The target was a cysteine-rich CPCC domain-containing protein from Burkholderiaceae.

Target sequence: MDLEYQCNCCDYFTVDARGEWEICPVCFWEDDGFGLDDLDSWSGANHGLTLRQARANFARIGACCEAMRSKVLPVEERGRYRYVPRQV

Starting binder sequence: NLELRRREAKRRANRKRKARRLVDLIVEEYLKEGEKGVFSEEFYNEVYNFIRGMSKEALIDLKRNFVELAREEDFKADFMIEFFEIVLERALQ

Computed backbone of the complex, before any changes:
Amino acid sequence: MDLEYQCNCCDYFTVDARGEWEICPVCFWEDDGFGLDDLDSWSGANHGLTLRQARANFARIGACCEAMRSKVLPVEERGRYRYVPRQV
Amino acid sequence: NLELRRREAKRRANRKRKARRLVDLIVEEYLKEGEKGVFSEEFYNEVYNFIRGMSKEALIDLKRNFVELAREEDFKADFMIEFFEIVLERALQ
């Protein structure tokens, strides 16, 4: 699938509208409109998680947080989305 | 076309679901504080950080849904709506 917006947590293109509380199927980050220029603000939609924390969590455990590990798309299925890693 | 209408319906459902979550959050905080009649700066910032990244369209739609749901609550609806409108004004700047 080729969705228009890149998830700011996992860098997969999984979002069809920015800031609409869509849940990324790859990492389970809820898109509340925070961008990579705002890595350290608490996200109310993500229970106080920051993007910096969520990106680090995804790199470590494959999910935006521990609670979502059982819900995320398995690694072998993620290839259905475009992926462009970004440095922050 | 059908794909565009399906995406719009999903966004509307998400906005309504989040309005419900916000009403519940504010009611819960009000009950914890008793009848003090004010919310803390910390709680104001919590609600603001919940919505501040949303699109203008999403915030406008969120307001409509919030007011509708708050009016289905008890006699505190006017207080909750006034509080939420202050937060929304900041988010829409």

All structures and changes in binding described here were computational predictions, not measurements.

The first mutant, R52A, was predicted to bind far worse than the starting design. In a binder loop, R52 had rested against target F34, formed a salt bridge with target D38 and hydrogen-bonded to target S41. Alanine has neither the reach nor the charge to do the same, which probably explained the loss, although the mutant could not be placed reliably on the target. The starting design remained the incumbent, the best design so far.

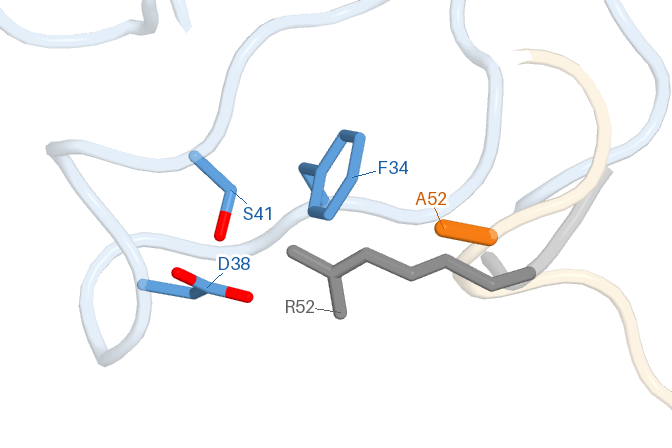
R52A is shown beside target F34, D38 and S41, with the old side chain in gray, the new one in orange and target residues in blue. In every panel, a dashed line is a polar contact in that particular model; the discussion ignores those that don't recur across predictions.

K10N, in binder helix 1, was predicted to be tolerated, with little change in binding. The lysine had formed salt bridges with target D16 and E22, whereas the asparagine made no lasting contact. Binder R7 picked up a salt bridge to target D16 and may have compensated, and binder F50 came into contact with target W21. The mutation was not kept.

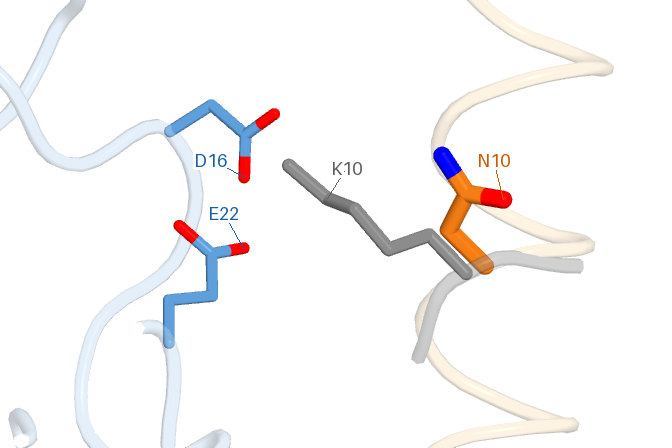
Binder mutation K10N is shown with target D16 and E22.

For K18M, also in helix 1, the predicted effect was strongly positive. Methionine gave up the lysine's salt bridge with target E30 but still lay against target W21. Elsewhere, binder R21 gained a hydrogen bond to the backbone of target A45, while target W21 gained a hydrogen bond with the binder's F50 backbone and packing from binder I51. A long, uncharged side chain appeared to suit the indole's surroundings better than a charged one. This mutant became the incumbent.

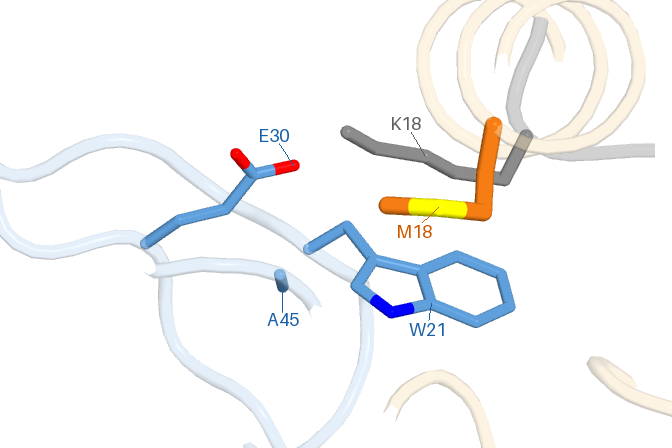
K18M is drawn alongside target W21, E30 and A45.

Predicted binding was weaker with F50Q, in helix 2. Glutamine preserved the backbone hydrogen bond to target W21 and the contact with target G44, but no longer covered target A45 as phenylalanine had. Binder R21 also lost its hydrogen bond to that alanine's backbone. A flat ring may fit over these small loop residues better than a flexible amide. The incumbent was retained.

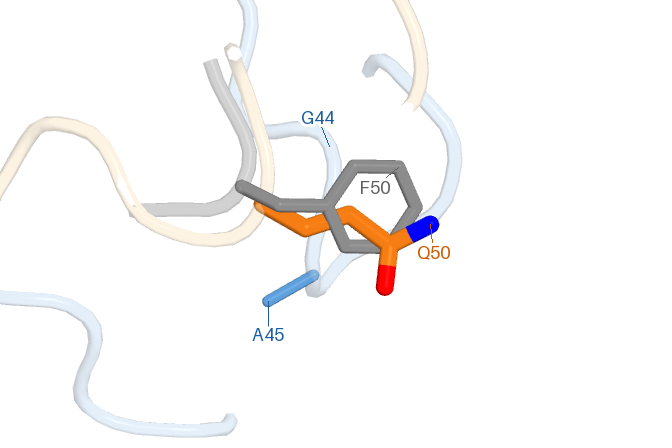
F50Q is shown next to target G44 and A45.

The double mutant R15I/R52E was predicted to bind much worse and was discarded. In the incumbent, R15 of helix 1 had paired with target E20 and leaned on target W21, while loop residue R52 had engaged target F34, D38 and S41. The mutant's position on the target was too uncertain to assign new contacts. Repulsion between the new glutamate and target D38 was plausible, and R52A had already suggested a need for that arginine, but neither mutation's share could be separated.

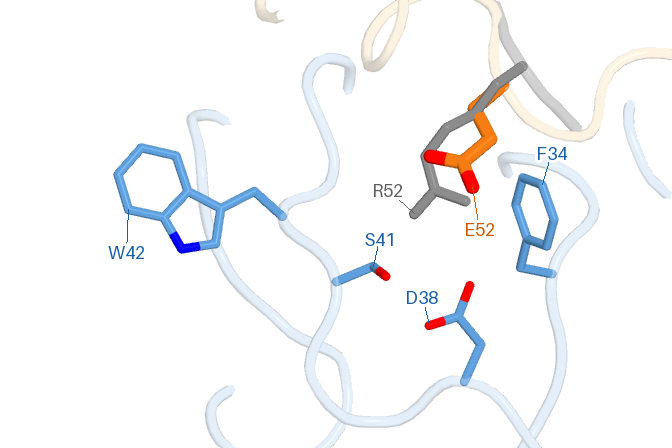
R52E is shown near target F34, D38, S41 and W42, with the mutant overlaid on the earlier design's pose.

Together, R15M and R21N in helix 1 were expected to reduce affinity. Methionine at position 15 touched target E20 and W21 but could not replace the arginine's salt bridge to E20. Asparagine at position 21 kept none of the arginine's contacts with target E30 and A45. Binder R11 formed a new bridge to target E20, while binder N14 and M54 lost some packing. Removing positive charge opposite an acidic surface was a likely cause, though either mutation could have dominated. Neither was carried forward.

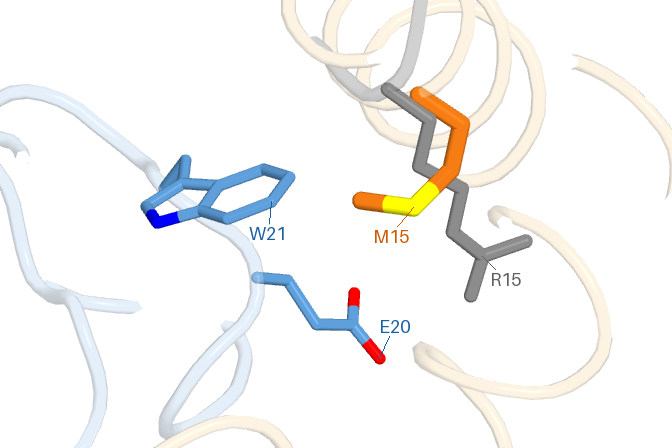
R15M is drawn with target E20 and W21.

N14L, in helix 1, had a negative predicted effect. The asparagine had hydrogen-bonded to the backbone of target E20 and touched target W21; leucine lay against target E22 instead. A small polar side chain was thus exchanged for a hydrophobic one beside a carboxylate, probably a poorer match. The incumbent kept N14.

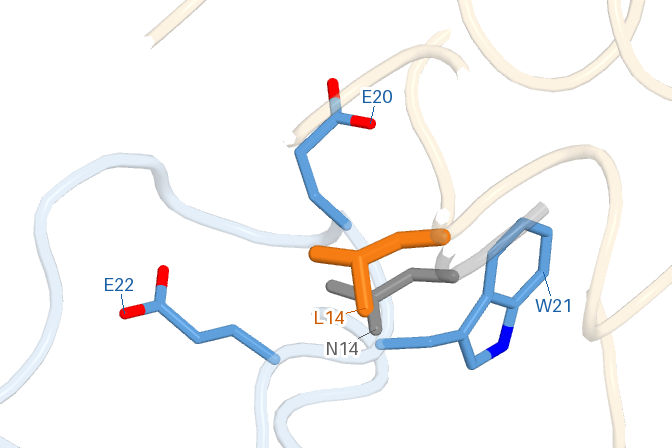
N14L appears beside target E20, W21 and E22.

With M18W, predicted binding was essentially unchanged. Like methionine, the tryptophan in helix 1 met target W21, and it also reached target A45 and E30, hydrogen-bonding to the latter. Binder N14 and S55 gained hydrogen bonds to the target backbone, but binder R21 and F50 lost those acquired with K18M, and binder R15 left target W21. The site seemed to accommodate a large aromatic group, with gains and losses roughly cancelling. Methionine stayed in the incumbent.

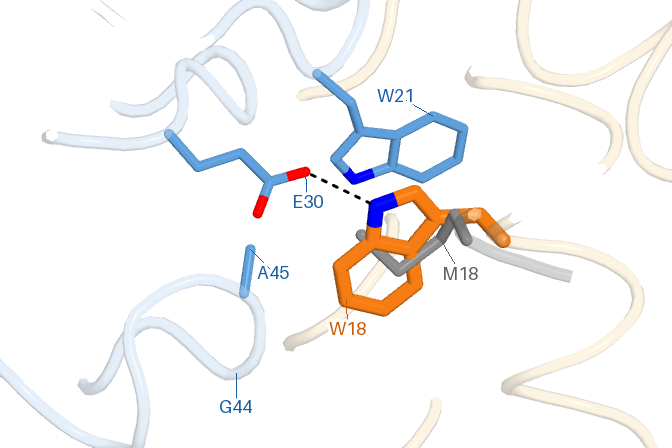
M18W is shown among target W21, E30, G44 and A45.

The predicted effect of R7M, near the start of helix 1, was neutral. Methionine remained against target D16 but lacked the arginine's salt bridge to it. That charge pair apparently contributed little, perhaps because binder K10 could engage the same aspartate. The mutation was not adopted.

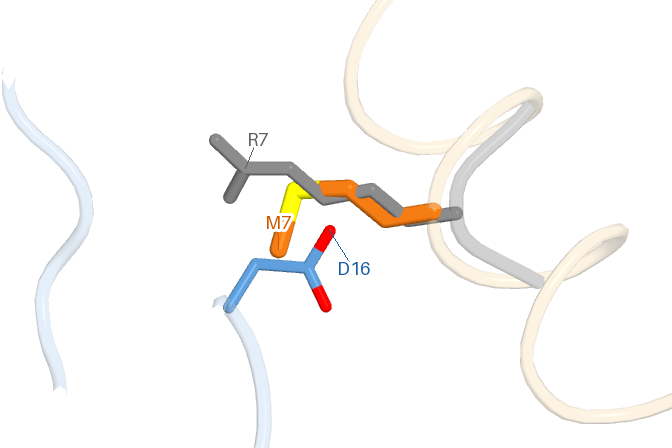
R7M is drawn next to target D16.

F50H in helix 2 and A58I in helix 3 were jointly predicted to be advantageous. Histidine preserved the phenylalanine's contacts with target W21, G44 and A45 and added a hydrogen bond to the G44 backbone. Alanine 58 had only grazed target G19 and E20, whereas the larger isoleucine settled against target E20 and W21, and binder N14 and R15 lost their packing with that tryptophan. The polar ring, the added hydrophobic bulk or both could have been responsible. The double mutant became the incumbent.

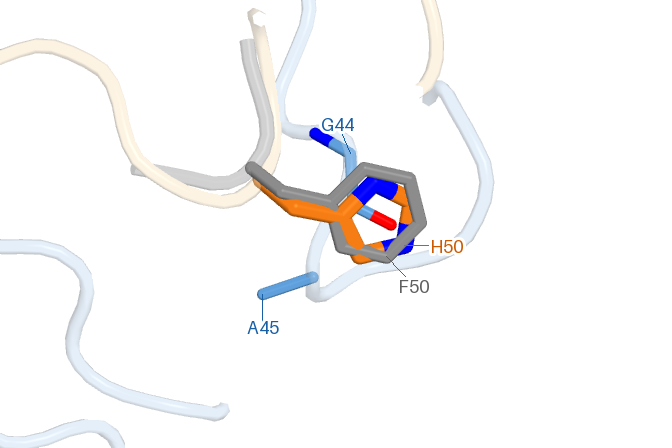
F50H is shown with target G44 and A45.

R21E, in helix 1, was predicted to be damaging. The arginine had formed a salt bridge with target E30 and a hydrogen bond to the backbone of target A45. Glutamate made neither and placed its own negative charge near target E30, so repulsion probably added to the loss. Renewed packing of binder R15 against target W21 did not make up for it, and the mutant was dropped.

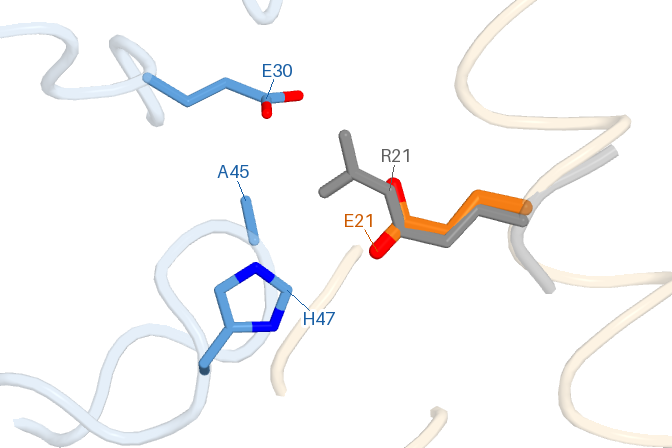
R21E appears alongside target E30, A45 and H47.

M18K, which restored the starting residue in helix 1, was expected to reduce affinity sharply. Lysine still touched target W21 and regained the salt bridge with target E30, but lacked methionine's contact with target A45. The hydrogen bond between the binder's H50 backbone and target W21 also disappeared, although binder R7, N14 and R21 gained contacts. The result mirrored K18M and suggested that the salt bridge did not repay the cost of holding a charge beside the indole. M18 was retained.

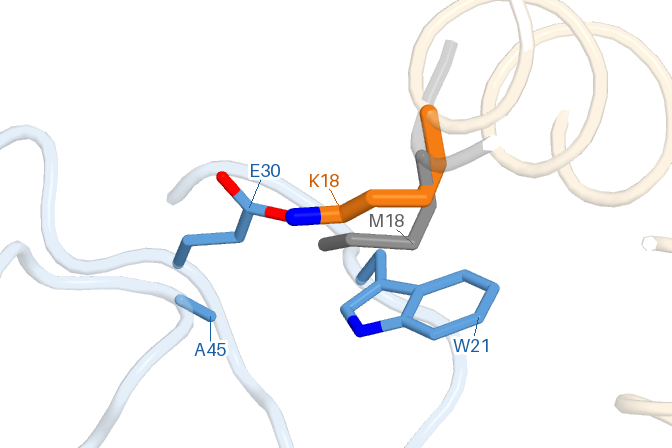
M18K is shown beside target W21, E30 and A45.

The K10E mutant was predicted to bind worse than the incumbent and was set aside. The salt bridges from this helix 1 position to target D16 and E22 vanished, and glutamate found no stable partner. Asparagine had shed the same bridges without a predicted penalty, albeit in an earlier background. The harm therefore seemed to come from bringing negative charge toward an acidic patch, more than from losing the lysine.

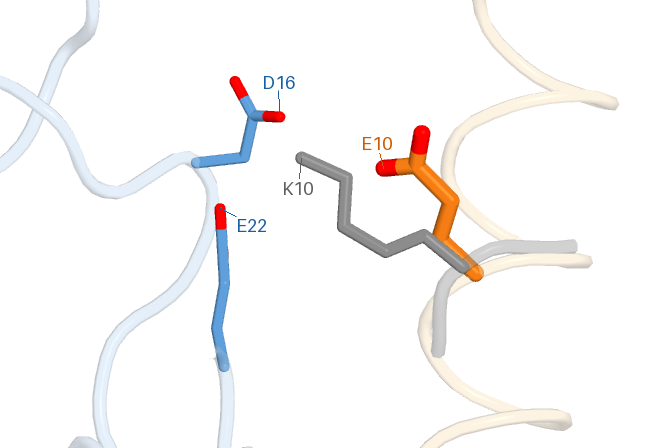
K10E is drawn with target D16 and E22.

M54A, in the loop between helices 2 and 3, was expected to enhance affinity. Methionine had spanned target G19, W21 and D32, whereas alanine touched only W21. Binder N14 and R15 returned to target W21 and binder R21 packed against target A45, while binder R11 and N14 lost contacts with target E20. The smaller residue may have let helix 1 settle around the tryptophan, though the contacts did not establish this. The mutant became the incumbent.

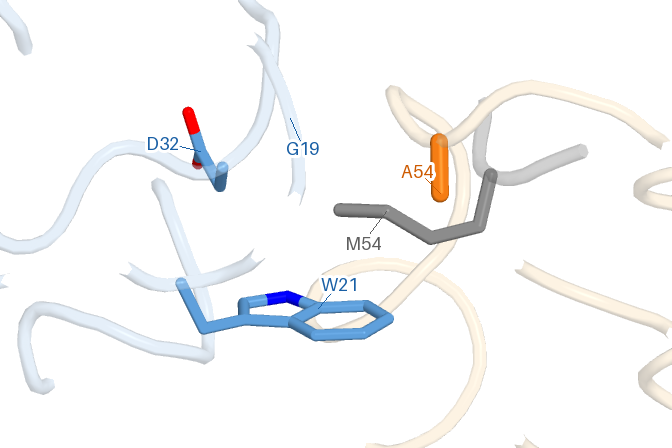
M54A is shown near target G19, W21 and D32.

Combining M18L in helix 1 with I58N in helix 3 made predicted binding far weaker. Leucine contacted target W21, as methionine had. Asparagine kept the isoleucine's contacts with target E20 and W21 and added a hydrogen bond to the backbone of target G19, but binder R15 lost its salt bridge to target E20. A polar amide beside the indole, or the shorter, branched shape of leucine, might have been at fault; the pair did not distinguish them. The incumbent was unchanged.

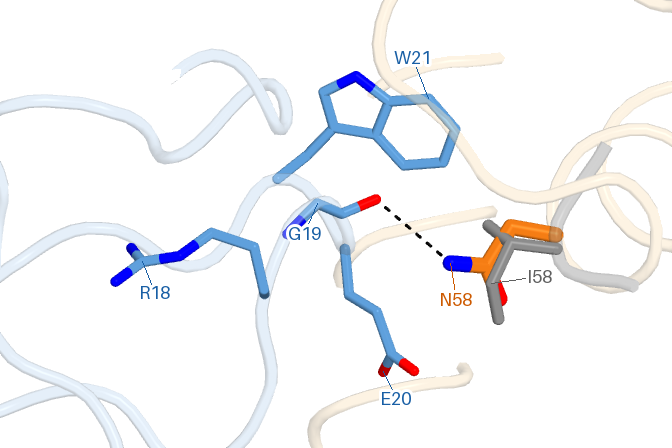
I58N is drawn alongside target R18, G19, E20 and W21.

R17V, in helix 1, was predicted to bind about as well as the incumbent. Valine made no persistent contact, giving up the arginine's salt bridge with target E30 and its hydrogen bond to the backbone of target W21. Neighbouring binder residues both gained and lost contacts along target E20, W21 and E22. The arginine appeared dispensable, possibly because binder R21 also paired with target E30. The mutation was not taken forward.

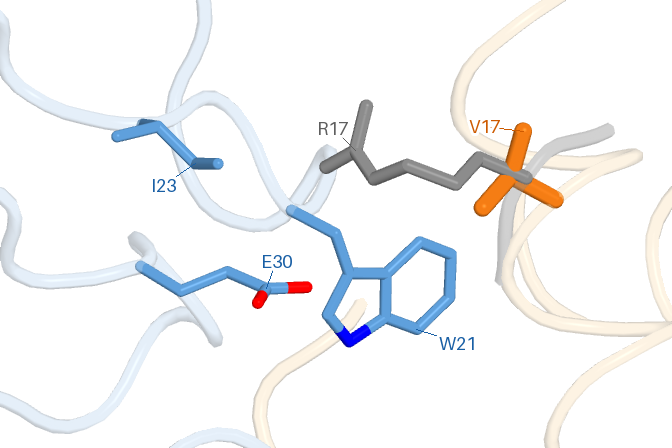
R17V appears next to target W21, I23 and E30.

For M18L in helix 1 together with L62I in helix 3, the predicted effect was strongly negative. Position 18 stayed in contact with target W21, but isoleucine at position 62 no longer reached that ring as leucine had. Binder R15 also left it, and binder R11 and R21 lost polar contacts with target E20 and A45, respectively, despite some gains elsewhere on helix 1. A gap beside the tryptophan was a plausible cause. However, M18L was common to this mutant and M18L/I58N and was never tested alone, so it could have contributed to both results. The pair was rejected.

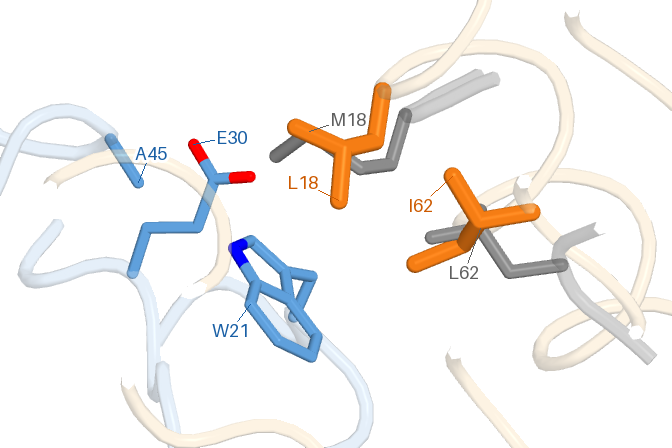
M18L and L62I are shown with target W21, E30 and A45.

The best design overall carried K18M, F50H, M54A and A58I. It was predicted to bind far better than the starting design, and its interface was modelled with confidence.

Final binder sequence: NLELRRREAKRRANRKRMARRLVDLIVEEYLKEGEKGVFSEEFYNEVYNHIRGASKEILIDLKRNFVELAREEDFKADFMIEFFEIVLERALQ

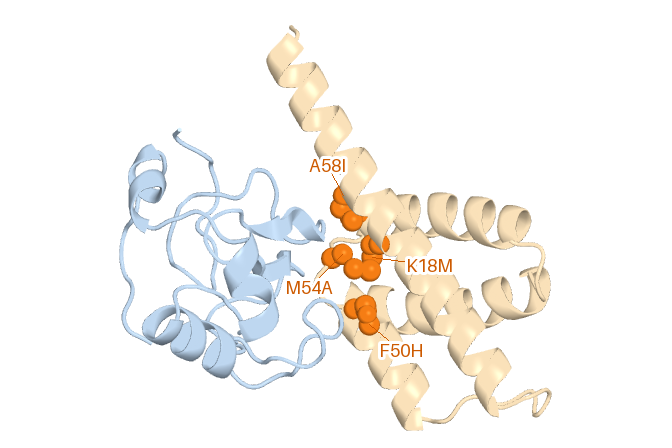
The whole final complex is shown with the target in pale blue, the binder in pale orange and the side chains that differ from the start as orange spheres.

Taken together, the predictions favored a binder that enclosed target W21 in largely nonpolar side chains, here M18, I51, A54, I58 and L62. Binder position 18 gave the clearest signal, accepting methionine or tryptophan but not lysine, while position 54 did better with alanine than with methionine. At binder position 50, a ring covering target G44 and A45 was preferred to glutamine, and histidine was favored in combination with I58.

Around that core, the predictions favored binder R52 reaching target F34 and S41 near D38, binder R21 facing target E30, and asparagine over leucine at binder position 14. Binder R15 opposite target E20 may also have mattered, though it was changed only in double mutants. Binder positions 7, 10 and 17 each tolerated an uncharged replacement. The predictions argued against removing R52, placing acidic residues at binder positions 10 or 21, and pairing M18L with either I58N or L62I.